# Editing a minibinder against the GntR-family regulator YhcF

The target was YhcF, a DNA-binding transcriptional regulator of the GntR family from Actinomycetes.

Target sequence: MNEDAGPIFRQVAAEIENAIVDGSLAEESQAPSSNELAAFHRINPATAAKGLNQLVADGVLTKRRGVGMFVATGAREQLLKRRRGEFADQYVRPLMTEAQKLGISAGELAAMIDDWTNQR

Starting minibinder, 89 residues: DREIVIIEFTDEDRRGDRAIVNVRVELRRDGRFRITDILAMGRRADEARRLVEANPERLVRRNIRRVFREVRRRPSGRRRRIFRFPLRR

Here is the predicted structure of the unmutated complex.
Amino acid sequence: MNEDAGPIFRQVAAEIENAIVDGSLAEESQAPSSNELAAFHRINPATAAKGLNQLVADGVLTKRRGVGMFVATGAREQLLKRRRGEFADQYVRPLMTEAQKLGISAGELAAMIDDWTNQR
Amino acid sequence: DREIVIIEFTDEDRRGDRAIVNVRVELRRDGRFRITDILAMGRRADEARRLVEANPERLVRRNIRRVFREVRRRPSGRRRRIFRFPLRR
């Protein structure tokens, strides 16, 4: 895990969210345990657990007592709506700020986006 | 002189059931690699894990040239990179 991307427990949570958003971790399927995540990422089990518990608090995961944590019904749609609502602040604003510093015009940005899209 | 990367294999069967198998790889500057861990998740996690574990080095080697090129071109700094590939071609 990379410390510059914020607290490690948030990075663990983000990995699980990304899997849900891209459809690879299906709703109502079991998420990895805190011990499995800790072993894989070489992090403290308590830190991995904090990441999973954040997702439970957000309603993205549900805890089944004695079994583990499962992806909540509707979690993918909830995450997509949240991320679309945050997109401008998290991605567009920093992009526009850096473009202004570099003297990149709106037309140049549009061309860069078109080039990226044509590369697929 | 080592970088940790995650190679994520995605799989979907004919019924649409999905799995992810993440392979943690230590990548050296000379292109040599070592697999340090495997984590599977999804409806078919156990099956997909077994498919990867049958020959994990072959699966990683099949894709490692692109991974290595990207790591050299844009070093991650402190962010571990995830490279995604389908498990079956």
């Amino acid at each position: 895990m990379n410390e510059d991307a914020g607290p490690i427990f948030r990075q663990v949570a983000a990995e699980i969210e990304n899997a849900i958003v891209d459809g690879s971790l299906a709703e109502e399927s079991q998420a990895p345990s805190s011990n499995e995540l800790a072993a894989f990422h070489r992090i403290n089990p308590a830190t991995a657990a904090k990441g999973l518990n954040q997702l439970v608090a957000d309603g993205v995961l549900t805890k089944r007592r004695g079994v583990g944590m499962f992806v909540a019904t509707g979690a993918r749609e909830q995450l997509l709506k949240r991320r679309r609502g945050e997109f401008a602040d998290q991605y567009v604003r920093p992009l526009m700020t850096e473009a202004q510093k570099l003297g990149i015009s709106a037309g140049e940005l549009a061309a860069m986006i078109d080039d990226w899209t044509n590369q697929r | 002189d080592r970088e940790i990367v995650i190679i994520e294999f995605t799989d979907e069967d004919r019924r649409g059931d999905r799995a992810i198998v993440n392979v943690r790889v230590e990548l050296r500057r000379d292109g040599r690699f070592r697999i340090t861990d495997i984590l599977a998740m999804g409806r078919r996690a156990d099956e997909a894990r077994r498919l990867v574990e049958a020959n994990p080095e072959r699966l990683v080697r099949r894709n490692i040239r692109r991974v290595f090129r990207e790591v050299r071109r844009r070093p991650s700094g402190r962010r571990r990179r995830i490279f995604r590939f389908p498990l079956r071609r």

The starting binder laid its β-strands across the target's helices and loops. Binder Ile6, Asn22, Arg24, Asp37 and Leu39 surrounded target Phe40, while binder Arg18, Ile20, Met41 and Arg43 met the target loop from Gly23 to Glu27. A binder loop near position 80 reached the target's N-terminus.

All structures and outcomes here were computed by prediction, and none was measured in an assay. Each round edited the current lead, and edits always name binder residues.

## The loop at position 79 and the strands beside it

Round 1 made Asn22Ser and Arg79Trp. Asn22, on strand 2, had rested on target Phe40, while Arg79 only grazed target Asn2 and Ala5. Compared with the starting design, the pair produced tighter predicted binding and became the current lead. Ser22 kept the Phe40 contact, and Trp79 settled against target Ile8, Gln11, Val12, His41 and Ile43. Binder Met41 and Ile82 also gained contacts, with target Ile16 and Glu15 respectively. A broad indole covering a largely nonpolar patch is the likeliest explanation, though neither edit was tested alone.

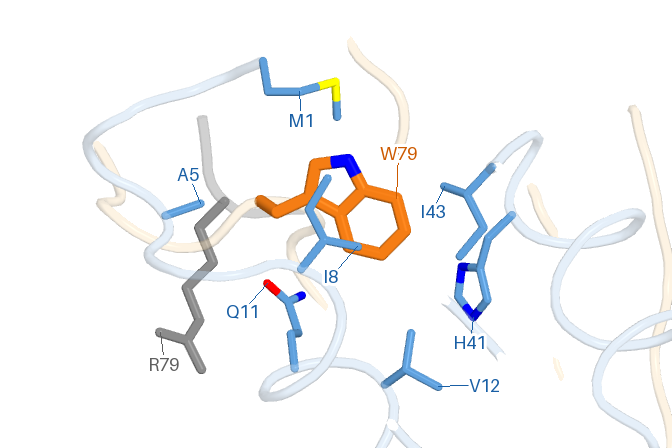
Arg79Trp near target Ile8, Gln11, Val12, His41 and Ile43, with the old side chain gray, the new one orange and target residues blue. Dashes in these pictures mark polar contacts in a single prediction; a bond that most other predictions lack is treated as absent in the text.

Round 2 paired Ile38Met, at a strand 3 position that brushed target Phe40, with Trp79Asp on the nonpolar patch. With these edits, the modelled complex seemed more loosely bound. Met38 remained peripheral, and Asp79 made no lasting contact, probably because a short, charged side chain could not cover that surface.

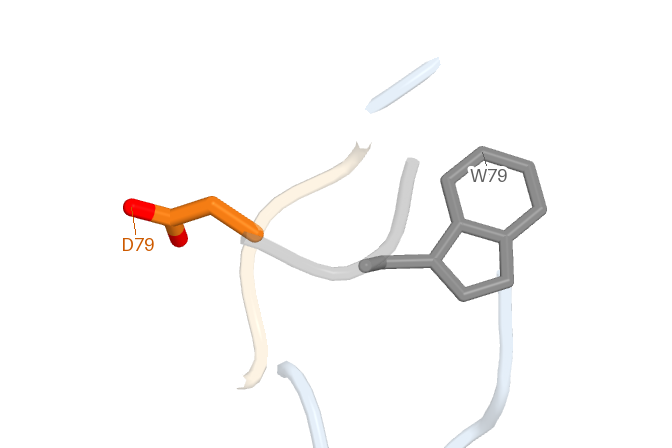
Trp79Asp, with no target residue near enough to draw.

Round 3 combined Arg24Phe and Trp79Phe. Arg24 had leaned on target Phe40 and hydrogen-bonded to its backbone, while Trp79 covered its patch. With both included, the binder was predicted to underperform the current lead badly. No reliable pose emerged. Phenylalanine is smaller than tryptophan and lacks arginine's hydrogen-bond donors, so either edit could have mattered.

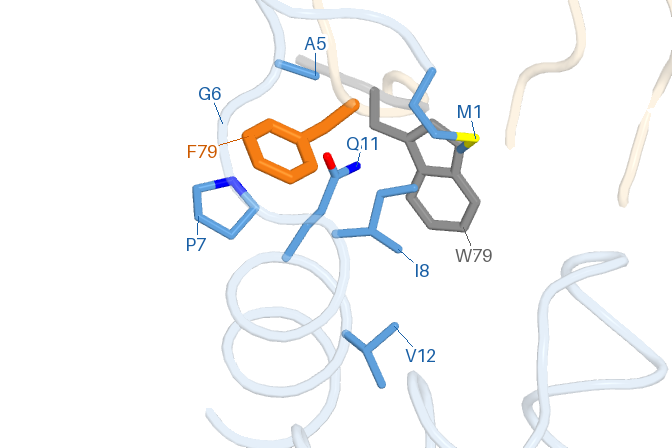
Trp79Phe laid onto the earlier pose, near target Ile8, Gln11 and Val12.

Round 4 introduced Asp37Leu and Arg80Val. Asp37 had sat against target Phe40, and Arg80 had hydrogen-bonded to the backbone of target His41. Against the target, this form was predicted to perform far worse than the current lead. Its placement was uncertain, leaving no contacts to explain the drop, although valine's side chain cannot form hydrogen bonds.

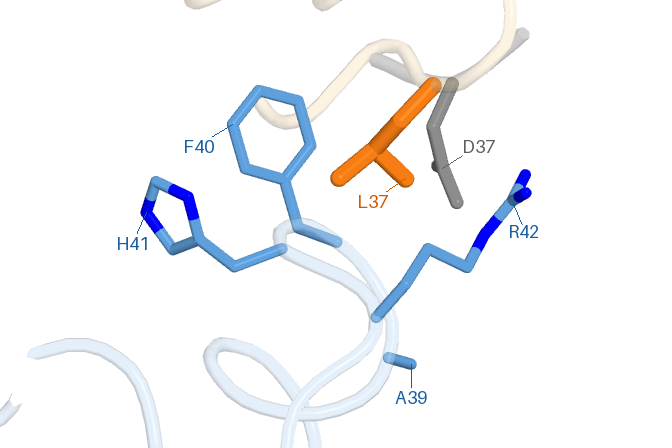
Asp37Leu laid onto the earlier pose, near target Phe40, His41 and Arg42.

Round 5 made Ile6Tyr, Trp79His and Arg80Gln, changing a strand 1 contact with target Phe40 and both loop residues that touched target His41. Placed in the current lead, they shifted predicted binding sharply for the worse. Tyr6 added a hydrogen bond to target His41, but His79 only skimmed target Asn2 and Ala5, and Gln80 lay against target Met1. The new bond apparently could not make up for leaving the patch.

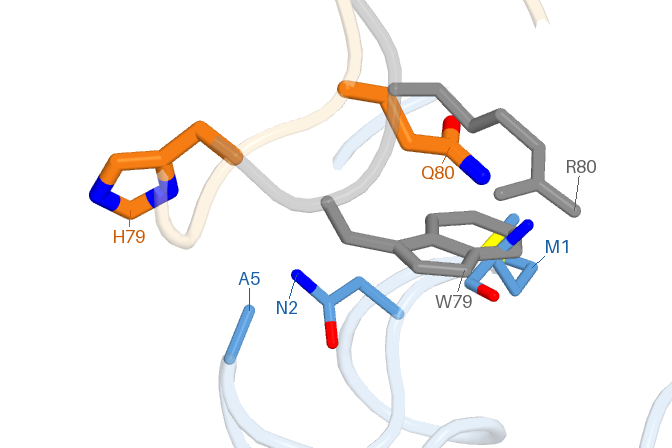
Trp79His and Arg80Gln near target Met1, Asn2 and Ala5.

Round 6 tried Ala19Leu, at a strand 2 position barely reaching target Ser24, with Trp79Ile on the patch. The prediction against the current lead: much weaker. The binder found no dependable pose. Hydrophobicity alone may not suffice at position 79, though Leu19 could also have been responsible.

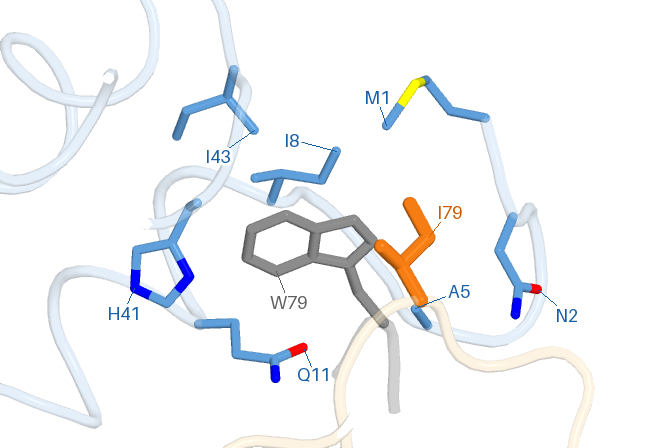
Trp79Ile laid onto the earlier pose, near target Ile8, Gln11, His41 and Ile43.

## Along the target's Asp22 to Glu27 loop

Round 7 brought Ile6Ala and Arg43Pro. Ile6 had touched target Phe40, while Arg43 lay on target Ala26 and hydrogen-bonded to the backbone of target Glu27. The pair produced much looser predicted binding than the current lead. Ala6 lost its contact, and Pro43 kept only Ala26. Alanine was probably too short, and proline has no hydrogen-bond donor.

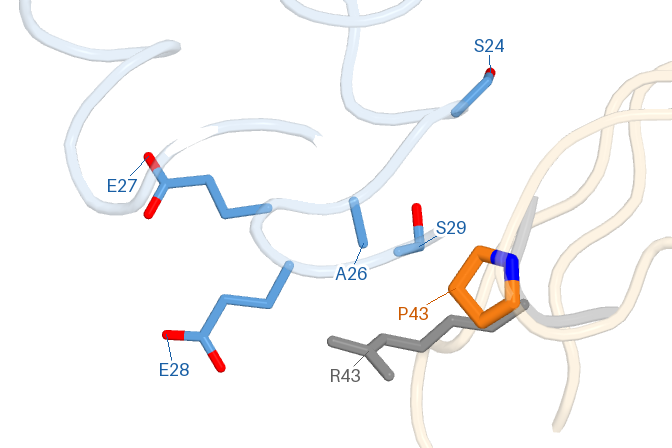
Arg43Pro near target Ala26, Glu27 and Glu28.

Round 8 made Ala19Lys and Gly42Leu. Both old residues had lightly touched target Ser24, and Gly42 also brushed target Leu25. With these edits, the modelled complex seemed far more loosely bound, and it had no trustworthy pose. Larger side chains may have crowded this edge, or the binder loop may have needed glycine's flexibility.

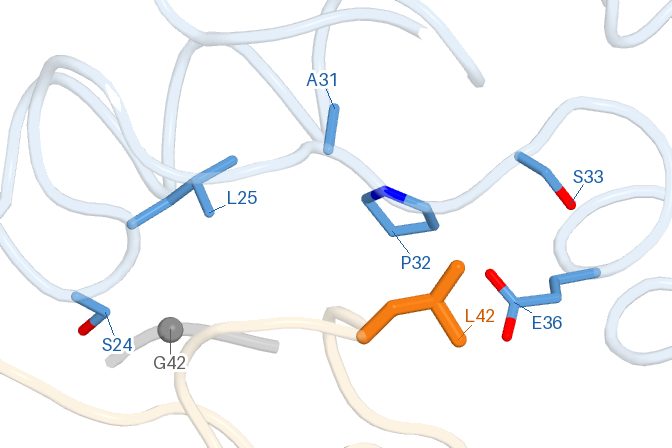
Gly42Leu laid onto the earlier pose, near target Ser24, Leu25 and Pro32.

Round 9 joined Ala19Leu, beside target Ser24, with Arg84Glu on strand 4, where Arg84 had formed a salt bridge with target Asp22. Carrying both, the binder was expected to fall far short of the current lead. Leu19 made no stable contact, Glu84 sat near Asp22, and binder Arg18 lost its hydrogen bond to that residue's backbone. Turning attraction into repulsion plausibly contributed.

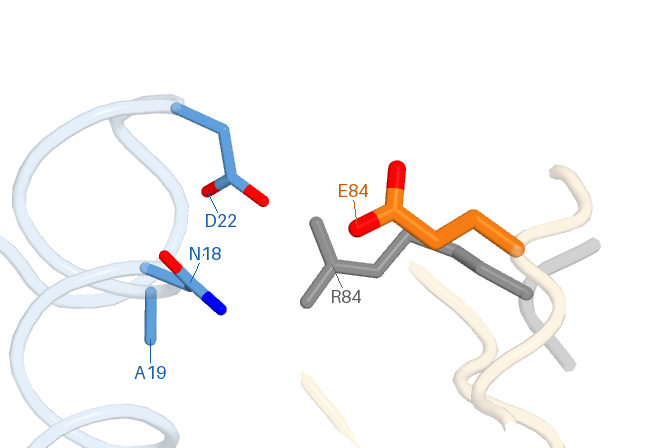
Arg84Glu near target Asn18, Ala19 and Asp22.

Round 10 made Ile20Leu, Asp37Gly and Asn63His. Ile20 had rested on target Ser24 and Asp37 on target Phe40, while Asn63, in helix 2, had no regular target contact. This form was predicted to perform better than the current lead and replaced it. Leu20 kept the Ser24 contact, Gly37 only brushed Phe40, and His63 stayed off the interface. Binder Arg24 lost its hydrogen bond to the Phe40 backbone. These contacts did not explain the gain.

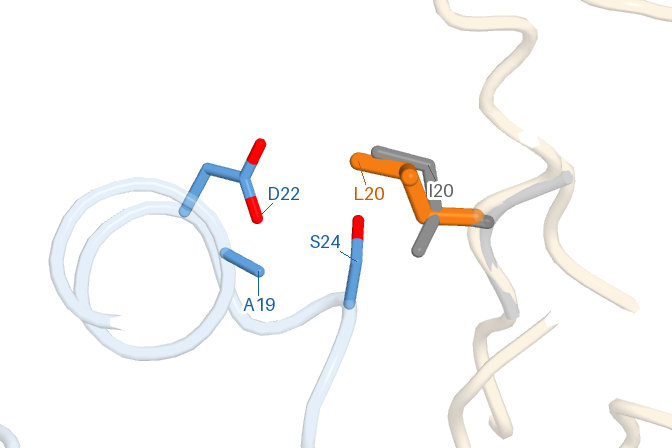
Ile20Leu near target Ala19, Asp22 and Ser24.

## The outer positions and the face over target Phe40

Round 11 tested Arg2Pro in strand 1 and Phe68Trp in helix 2, where neither old residue had steadily touched the target. Placed in the current lead, they left predicted binding about where it was and were not kept. The new residues also stayed clear of the target, which probably explains the indifference.

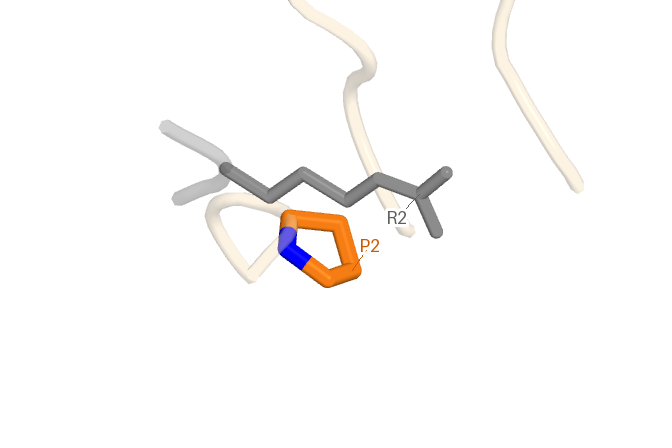
Arg2Pro, with no target residue within drawing range.

Round 12 combined Ser22Glu, Ile38Phe and Arg43Asp. Ser22 had touched target Phe40, Ile38 had grazed it, and Arg43 had engaged target Ala26 and Glu27. Versus the current lead, computed binding was far weaker. The pose shifted, with Glu22 near target Glu15, Asp43 on target Ser29, and Phe38 still peripheral. Adding negative charges to face an acidic stretch of the target was a likely cost.

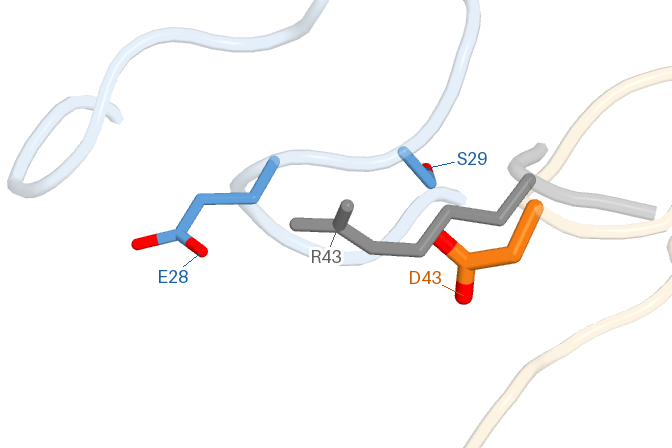
Arg43Asp near target Glu28 and Ser29.

Round 13 made Arg18Gln and Leu39Asn. Arg18 had hydrogen-bonded to the backbone of target Asp22 and lain along target Gly23 and Ser24, while Leu39 spanned target Pro32 and Phe40. The edits produced much looser predicted binding, with no convincing pose. Glutamine may have lacked the reach, and polar asparagine seems poorly suited to two nonpolar rings.

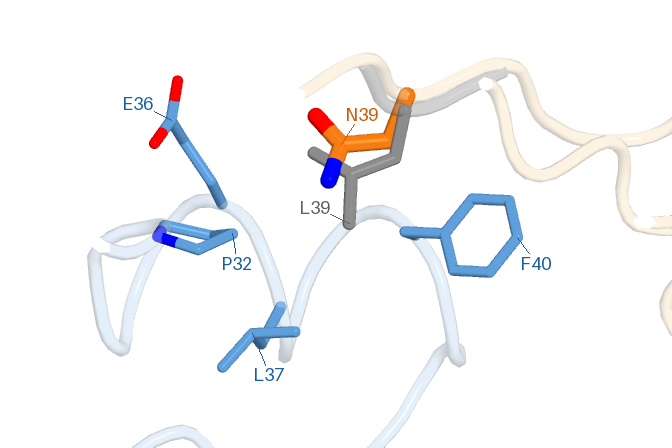
Leu39Asn laid onto the earlier pose, near target Pro32, Leu37 and Phe40.

Round 14 paired Leu39Met, between target Pro32 and Phe40, with Gly42Thr, where glycine had skimmed target Ser24 and Leu25. The modelled complex seemed more loosely bound than the current lead. Met39 kept Phe40 but traded Pro32 for target Glu36 and Leu37. Thr42 met target Leu25, while binder Met41 lost that contact and binder Arg18 lost its hydrogen bond. The new contacts seem to have displaced better ones.

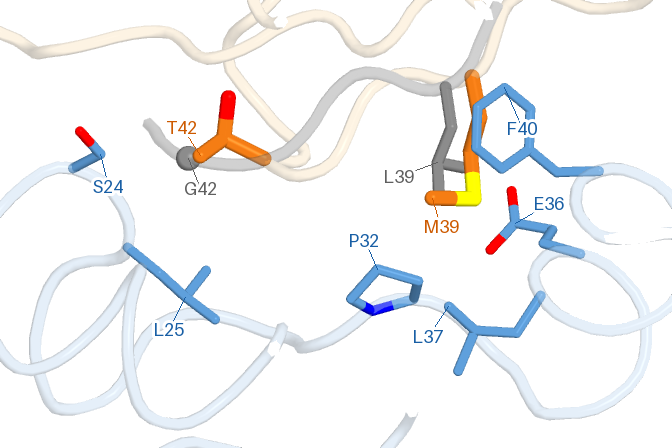
Leu39Met and Gly42Thr near target Leu25, Pro32, Glu36, Leu37 and Phe40.

Round 15 introduced Arg24Phe and Leu39Phe. Both old residues had touched target Phe40, with Arg24 also against target Arg42 and Leu39 against target Pro32. With both included, the binder was predicted to trail the current lead by a wide margin. No pose was credible. Two rigid rings may have crowded Phe40, outweighing any relief from separating two arginines.

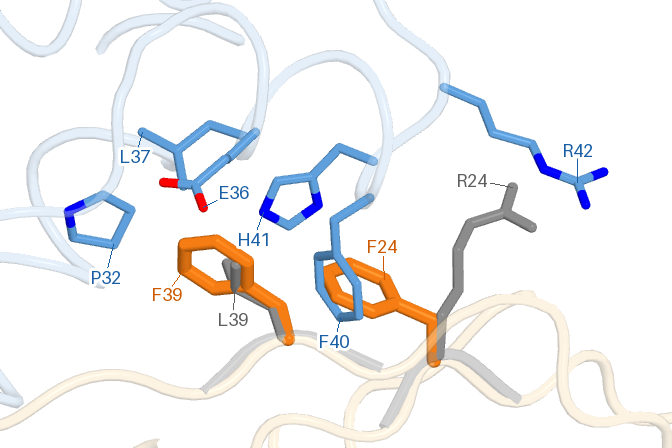
Leu39Phe and Arg24Phe laid onto the earlier pose, near target Pro32, Phe40 and Arg42.

Round 16 made Ile6Thr and Ala19Lys. Ile6 had packed against target Phe40, and Ala19 had just reached target Ser24. This form was predicted to perform far worse than the current lead. The pose moved, and Thr6 only grazed Phe40. Lys19 gained packing and a backbone hydrogen bond with Ser24, but binder Leu20 lost Ser24 and binder Arg18 lost its bond to target Asp22. The local gain apparently did not repay those losses.

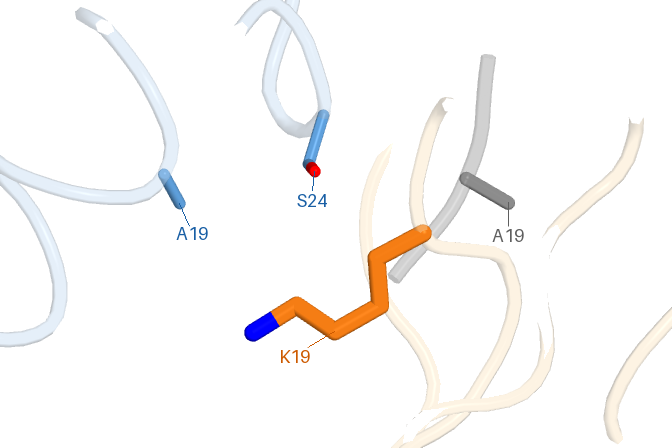
Ala19Lys near target Ala19 and Ser24.

## The whole interface

The best design came from round 10 and carried Ile20Leu, Asn22Ser, Asp37Gly, Asn63His and Arg79Trp. It was predicted to bind far better than the start, with a confidently modelled interface.

Final sequence: DREIVIIEFTDEDRRGDRALVSVRVELRRDGRFRITGILAMGRRADEARRLVEANPERLVRRHIRRVFREVRRRPSGRWRRIFRFPLRR

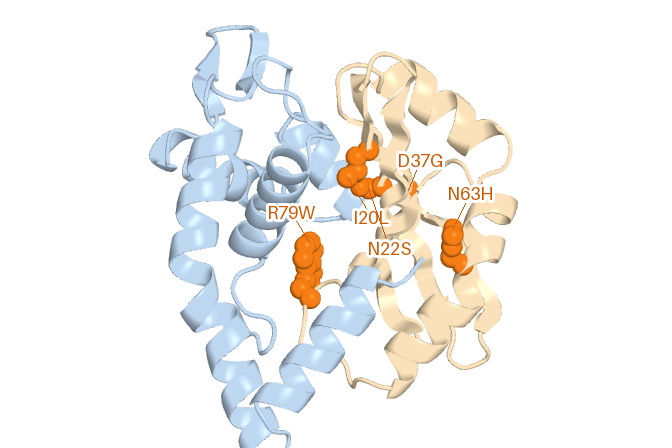
The final complex, with the target pale blue, the binder pale orange and side chains that differ from the start as orange spheres.

Every round changed several residues, so preferences at single positions remain inferences. The predictions favored tryptophan at binder position 79, covering target Ile8, Gln11, His41 and Ile43. Around target Phe40, they favored medium aliphatic side chains at binder Ile6 and Leu39, alongside Ser22 and Arg24. Binder Met41 supplied nonpolar contact with target Ile16, Leu25 and Pro32.

Along the target's acidic edge, they favored binder Arg84 for a salt bridge with target Asp22, and binder Arg18 and Arg43 for hydrogen bonds to the target backbone. They disfavored designs with smaller residues at binder position 79, added bulk at 19 or 42, phenylalanine at 24 or 39, or acidic side chains at 22, 43 or 84.